Q: The target is a GIY-YIG domain-containing protein from Bacillaceae, with this sequence: MIQEFQTPPAHHLYYAIFLLIEKECEVEIGKLGTYSFQRGVYVYVGSAKRNLKKRIERHICIEKKKRWHMDYIRPYGTILKIITYDDSLSECELAGKFIAKGKILVPRMGSSDCKCPSHFIYLGTPALPLTDEYIKSFNYK

The starting binder is a nanobody with this sequence: QLQLVESGGGLVQAGGSMRLSCAASRNIGNAQVGWHRQAPGKQRELVADILEGSTYYADSVKGRFTISRDNTKNTVYLQMNSLKVEDTAVYYCAAYDFERGEEYWGQGTQVTVSS

Predicted starting complex, target first:
């Protein structure tokens, strides 16, 4: 069950959305091409200069005209958690922390406006079964 | 590094109650925390979990077990009521840390329900 998304702190600019893909799938990611996605947890890193809440709410919604790379994979996964961040790190520095721990399956996904290798990172398959959607909290970093 | 320590297990008669505790070595407010159990000769199964106040329960324990969290103590509880012999198992606390992409497991605590 998806909980109502709460308003992030006013000074937060960046977000990490954790998506569970429960079944291996093949998805066309806009003009990047078609990629296979393993079962597991993924993180999408992004930013919004204005109205971070609306940007995140758009990413949560499945039924929309596709505009962002995230929109193509969104229907195939369950959002487990959303964390928002202040500006102590840049968007690319935040993505880099996840890249150091994970794997890039789709080069340049979500990073067309920056030099990062990708903003969509595979974090692995947890043994802990994550069975419900949890969209209701923020961690102030 | 996150350490999880379970406590509260032991022997109880069928129909009785027991409360398990899972103490974390640091703040777990961002983690999904759950209780799993493994009976002899069986696969480990998820019993209940909690994330930000939202809870999940396996069908076999709904209405009898309650998971809760006290963030001031970095502790997650499993209140087990109306215990059955079938609830006999080693109970493990587990947490998934979203920021690190890592999962952590406790050592387990034995729960034995006698008829």
């Amino acid at each position: 069950m998806i909980q109502e998304f709460q308003t992030p702190p006013a000074h937060h600019l960046y977000y990490a959305i954790f998506l569970l893909i429960e079944k291996e799938c093949e998805v066309e990611i806009g003009k990047l091409g078609t990629y296979s996605f393993q079962r597991g947890v993924y993180v999408y890193v992004g930013s919004a200069k204005r109205n971070l809440k609306k940007r995140i709410e758009r990413h949560i919604c499945i039924e929309k005209k596709k505009r962002w790379h995230m929109d193509y994979i969104r229907p195939y996964g369950t959002i487990l958690k959303i964390i928002t961040y202040d500006d102590s790190l840049s968007e690319c520095e935040l993505a880099g922390k996840f890249i150091a721990k994970g794997k890039i399956l789709v080069p340049r996904m979500g990073s067309s406006d920056c030099k990062c290798p990708s903003h969509f990172i595979y974090l692995g398959t947890p043994a802990l079964p994550l069975t419900d959607e949890y969209i209701k909290s923020f961690n102030y970093k | 590094q996150l350490q999880l320590v379970e406590s509260g297990g032991g022997l109880v008669q069928a129909g009785g109650s027991m409360r398990l505790s899972c103490a974390a070595s640091r703040n777990i407010g961002n983690a999904q925390v759950g209780w799993h159990r493994q009976a002899p000769g069986k696969q480990r199964e998820l019993v209940a979990d909690i994330l930000e106040g939202s809870t999940y329960y396996a069908d076999s324990v709904k209405g009898r077990f309650t998971i809760s969290r006290d963030n001031t103590k970095n502790t997650v509880y499993l209140q087990m009521n109306s215990l059955k012999v079938e609830d006999t198992a080693v109970y493990y606390c587990a947490a998934y840390d979203f920021e690190r992409g890592e999962e952590y497991w406790g050592q387990g605590t034995q729960v034995t329900v006698s008829s």

A: Every structure and every effect on binding described here comes from computation, and none is measured in an experiment.

Q: With each chain numbered sequentially, the first step is F to Y at position 98, in the binder's CDR3. What does the added hydroxyl do?

A: The binder's F98 rests against the target's F18, L80 and K81. Tyrosine is predicted to impair binding severely, so the starting design remains the parent sequence, on which the next edit is made. The variant has no reliable placement on the target. One possible reason is that this largely nonpolar patch offers a hydroxyl neither room nor a partner.

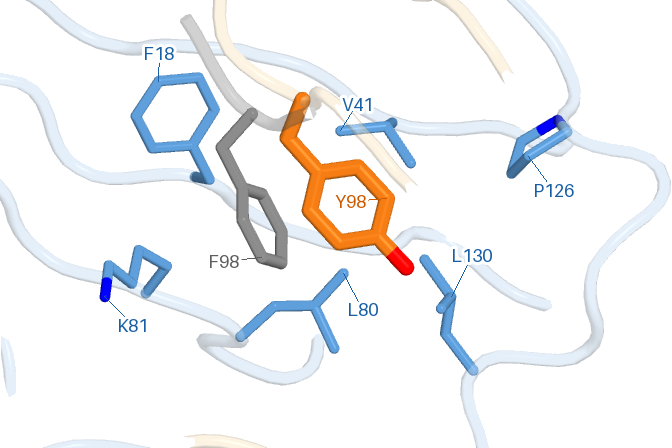
F to Y at position 98 is overlaid on the parent's pose, with the old side chain gray, the new one orange and target residues, including F18, L80 and K81, blue. Dashes in these pictures mark polar contacts in a single prediction; only those that persist from model to model count as bonds in the text.

Q: What about F to L at position 98, which keeps the side chain hydrophobic?

A: This replaces the ring that meets the target's F18, L80 and K81 with a smaller, branched group. It comes out far behind in the prediction, and phenylalanine stays. The modelled complex is too uncertain to give new contacts, but the result suggests that hydrophobicity alone is not enough here.

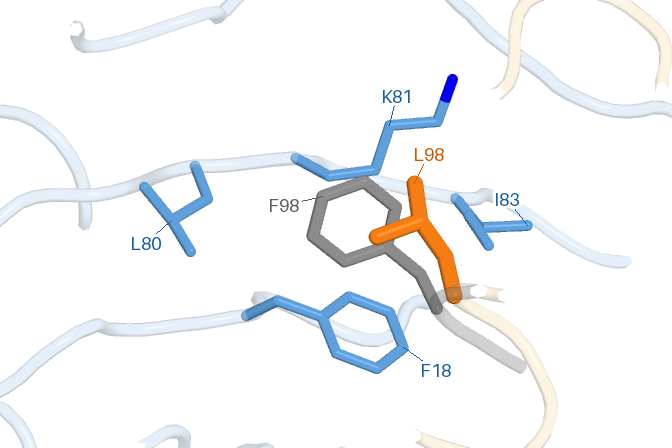
F to L at position 98 is superimposed on the parent's pose beside target residues F18, L80, K81 and I83.

Q: And F to Q at position 98?

A: Glutamine offers a flexible, polar amide to the same three target residues. The calculation strongly disfavors it, and the edit is dropped. No dependable pose emerges. Burying an amide there would probably cost its hydrogen bonds to water without replacing the ring's packing.

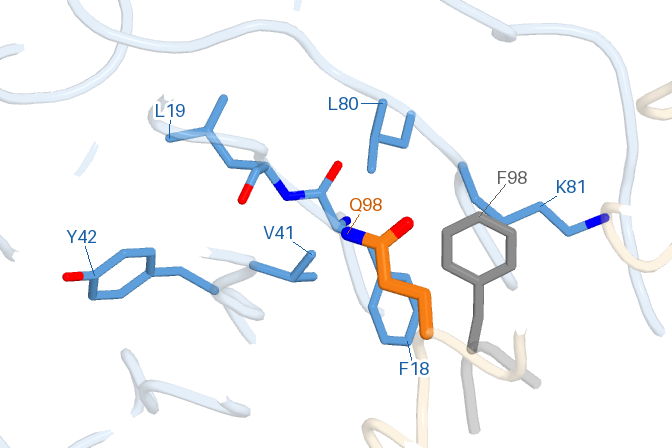
F to Q at position 98 is laid onto the parent's pose, with target residues including F18, V41, L80 and K81.

Q: Next door in CDR3, how does E to F at position 99 fare?

A: The binder's E99 lies against the target's I83 and forms a hydrogen bond to its Y85. Phenylalanine comes out behind in the prediction, so glutamate is retained. Where the ring would sit is unclear. It cannot make that hydrogen bond, which may account for some of the loss.

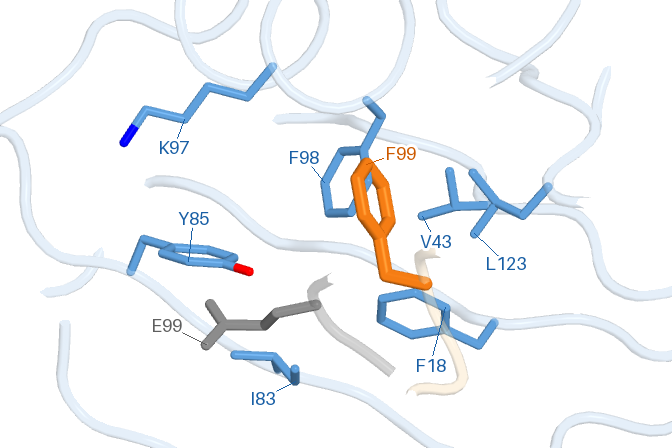
E to F at position 99 is overlaid on the parent's pose near target residues F18, I83 and Y85.

Q: What happens in CDR1 with N to Y at position 30?

A: The binder's N30 only grazes the target's K81. Tyrosine is predicted to impair binding and is not carried forward. The variant cannot be placed with confidence, so the contacts leave this result unexplained.

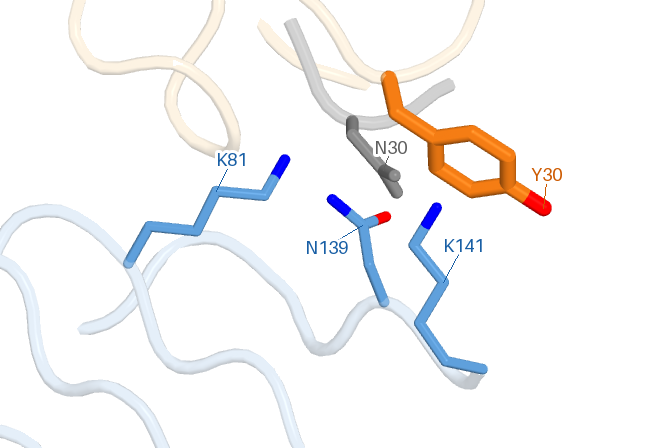
N to Y at position 30 is shown with target residues K81, N139 and K141.

Q: In CDR2, E to D at position 52 keeps the charge and shortens the side chain by one carbon. What follows?

A: The binder's E52 forms a salt bridge with the target's K81. Aspartate is predicted to improve binding greatly, and it enters the parent sequence. D52 keeps the salt bridge and also packs against K81. Elsewhere, the binder's Y96 gains contact with the target's L130, and its E103 with the target's L128. A plausible reading is that the shorter acid holds the same lysine while letting the rest of the binder settle more snugly.

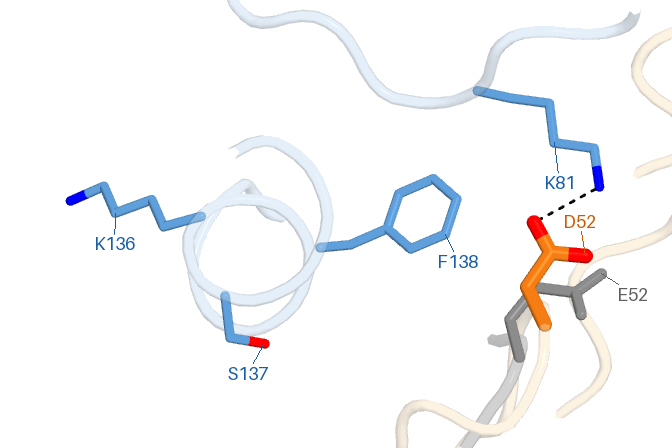
E to D at position 52 appears with target residues K81, K136, S137 and F138.

Q: What does Y to F at position 96, in CDR3, do to this parent sequence?

A: The binder's Y96 touches the target's V41, P126 and L130. Removing its hydroxyl is disfavored by the calculation, so tyrosine stays. F96 still meets V41 and P126 but no longer reaches L130. The binder's E99 also loses the target's I83 and Y85, and its E103 stops packing against L128, although its E102 gains contact with the target's K101. The hydroxyl may help seat the whole loop, even though no hydrogen bond is modelled for it.

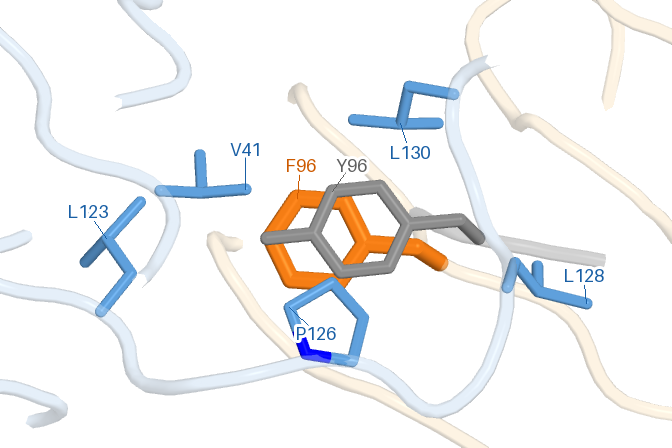
Y to F at position 96 is drawn among target residues V41, P126, L128 and L130.

Q: How about G to A at position 101, also in CDR3?

A: The binder's G101 makes only faint contact with the target's L123. Alanine comes out ahead in the prediction and joins D52 in the parent sequence. Its methyl group packs against L123, probably filling a small gap beside that nonpolar side chain, and it may also stiffen the loop. The gain comes even though the binder's E99 loses its contacts with the target's I83 and Y85 in this model.

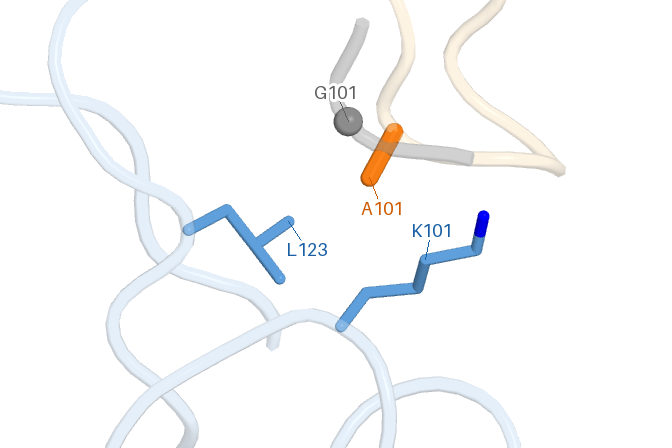
G to A at position 101 is shown beside the target's K101 and L123.

Q: What is the effect of Y to Q at position 96?

A: In the current parent sequence, Y96 sits against the target's P126, L128 and L130. Glutamine falls far behind in the prediction and is discarded. There is no trustworthy pose to inspect. Taken with the phenylalanine result, this suggests that the target's proline and leucines suit the full tyrosine, with neither a bare ring nor a polar tip sufficient alone.

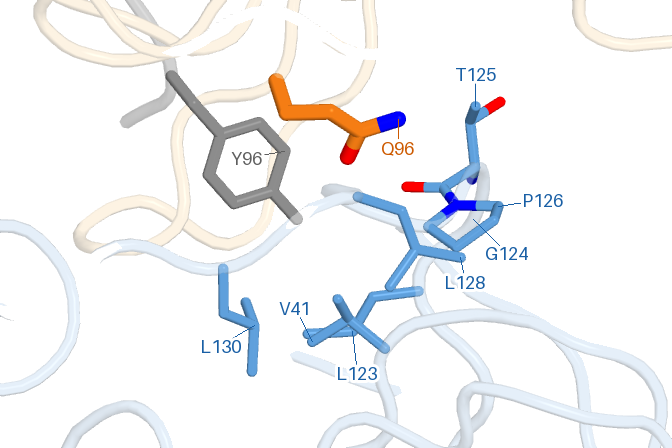
Y to Q at position 96 appears with target residues including P126, L128 and L130.

Q: With D52 and A101 in place, how does F to L at position 98 compare?

A: The binder's F98 still contacts the target's F18, L80 and K81. Leucine is again strongly disfavored by the calculation, and the parent sequence is unchanged. L98 reaches F18 and K81 but misses L80, and a hydrogen bond from the binder's N30 to K81 disappears. New contacts from the binder's Q32 and D49 to the target's Y134, and from its H36 to L128, do not compensate. Leucine seems too small to span the patch that the ring covers.

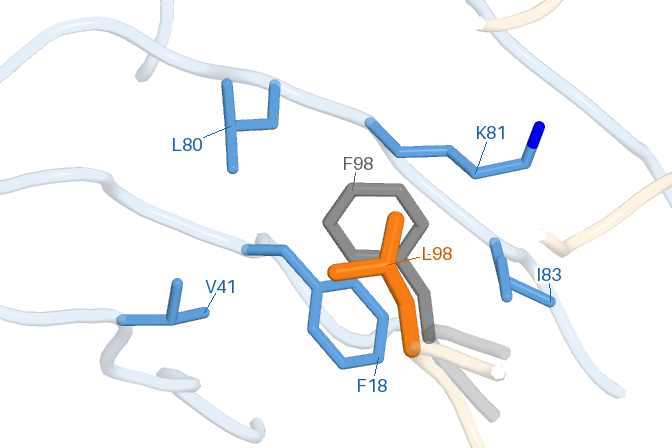
F to L at position 98 is drawn with target residues F18, V41, L80, K81 and I83.

Q: And D to P at position 52, in CDR2?

A: The binder's D52 holds the salt bridge to the target's K81. Proline is predicted to impair binding by a wide margin, so aspartate is kept. The variant's placement is uncertain. Proline has no charge to pair with the lysine and also constrains the backbone, and either could contribute.

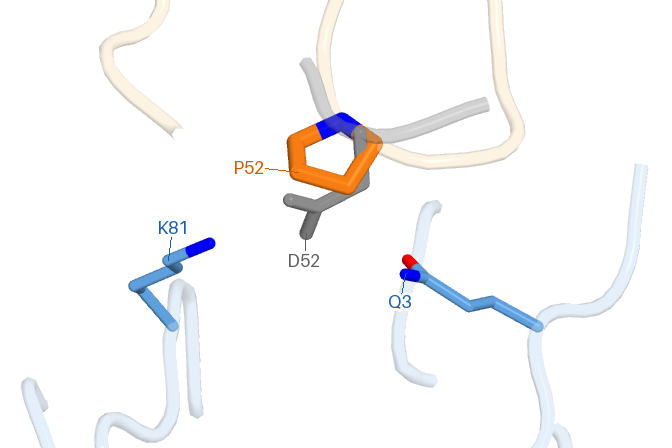
D to P at position 52 is superimposed on the parent's pose beside target residues Q3 and K81.

Q: What comes of Q to V at position 32, in CDR1?

A: The binder's Q32 forms hydrogen bonds to the target's backbone at P129 and T131 and leans on L130. Valine is favored by the calculation and is carried forward with D52 and A101. It trades those contacts for packing against the target's I135. The binder's E99 regains I83 and its hydrogen bond to Y85, and also packs against that tyrosine, while the binder's N30 loses its hydrogen bond to K81. A compact nonpolar group may suit this hydrophobic stretch of target loop better than an amide, whose hydrogen bonds must compete with water.

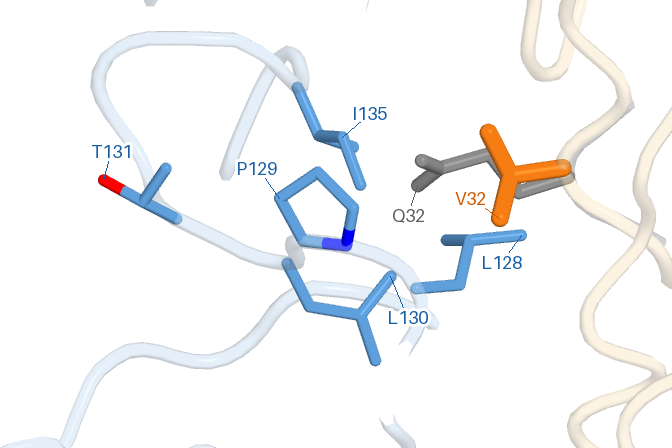
Q to V at position 32 is shown with target residues P129, L130, T131 and I135.

Q: How does E to L at position 99 turn out?

A: The binder's E99 now lies against the target's I83 and Y85, with a hydrogen bond to the latter. Leucine comes out behind in the prediction, and glutamate remains. L99 touches both residues but lacks the hydrogen bond. The binder's N30 and D52 add contacts with the target's K81 without making up the difference. Since phenylalanine also trails here, a polar partner for Y85 probably helps, though the alanine step shows that a variant can advance without that bond.

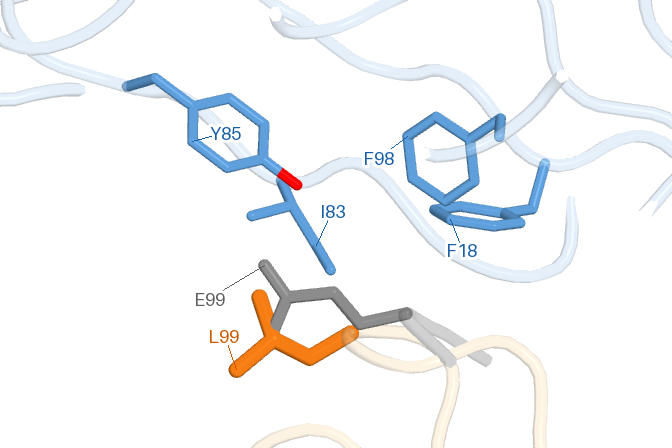
E to L at position 99 appears with the target's F18, I83, Y85 and F98.

Q: What about F to G at position 98 of the binder?

A: This removes the side chain that covers the target's F18, L80 and K81. Glycine is predicted to impair binding heavily and is set aside. The calculation finds no convincing arrangement for the complex. The patch is presumably left uncovered, and CDR3 may become more mobile too.

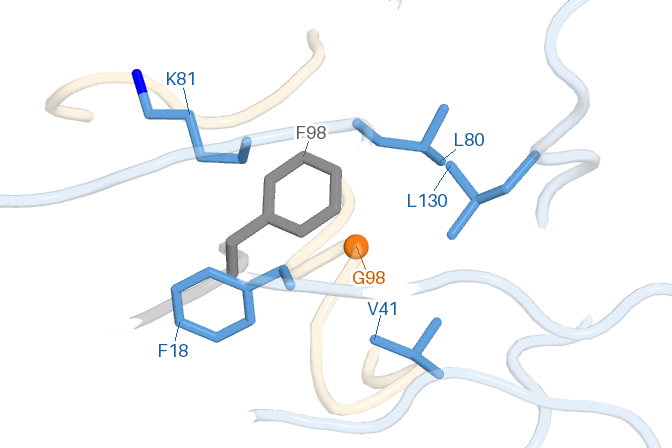
F to G at position 98 is laid onto the parent's pose, with target residues including F18, L80 and K81.

Q: And F to I at position 98?

A: Here a side chain branched near the backbone replaces the ring against the target's F18, L80 and K81. The calculation disfavors it, so phenylalanine stays. Like leucine, I98 keeps F18 and K81 but misses L80. The binder's V32 gains the target's L130 and Y134, and its D49 also gains Y134, while its Y56 loses Y134 and its Y96 loses L128. Incomplete coverage is again the likely cause. The setback is smaller than with leucine, but the parent sequences differ, so the two are not directly comparable.

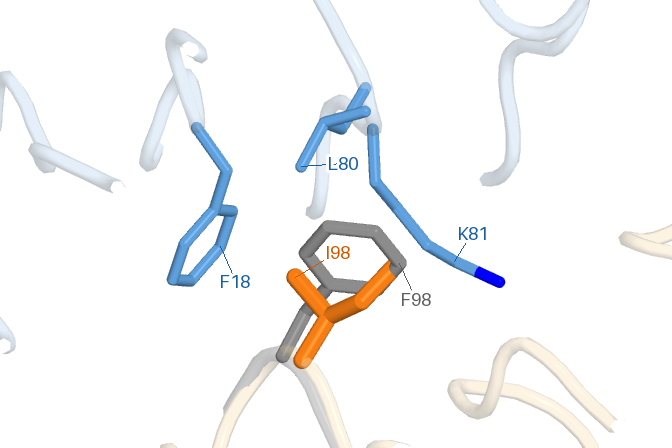
F to I at position 98 is drawn beside target residues F18, L80 and K81.

Q: Which design ranks highest overall?

A: It is the one combining E to D at position 52, G to A at position 101 and Q to V at position 32. It comes out far ahead of the start in the prediction, with a confidently modelled interface. Its sequence is: QLQLVESGGGLVQAGGSMRLSCAASRNIGNAVVGWHRQAPGKQRELVADILDGSTYYADSVKGRFTISRDNTKNTVYLQMNSLKVEDTAVYYCAAYDFERAEEYWGQGTQVTVSS

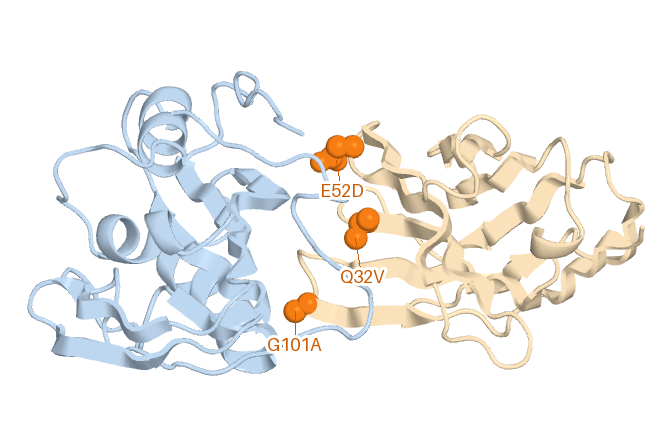
The whole final complex is shown with the target pale blue, the binder pale orange and the side chains that differ from the start as orange spheres.

Q: What does this target want from a binder?

A: The predictions favor two aromatic anchors in CDR3: phenylalanine at 98, across the target's strand residues F18, L80 and K81, and tyrosine at 96, against its loop residues P126, L128 and L130. They also favor a short acid at binder position 52 to pair with K81, and glutamate at 99 to hydrogen bond with Y85. Small nonpolar side chains are preferred at binder positions 101 and 32, with alanine against L123 and valine against I135.

Other modelled contacts are untested by edits. The binder's E103 forms hydrogen bonds to the target's backbone at A127 and L128, its E102 pairs with the target's K101, and its framework residues H36, L46 and W105 together cover L128, P129 and Y134.

On the binder, the predictions argue against shrinking either aromatic anchor or adding a hydroxyl at 98. They also disfavor proline at 52, tyrosine at 30, and replacing the glutamate at 99 with leucine or phenylalanine.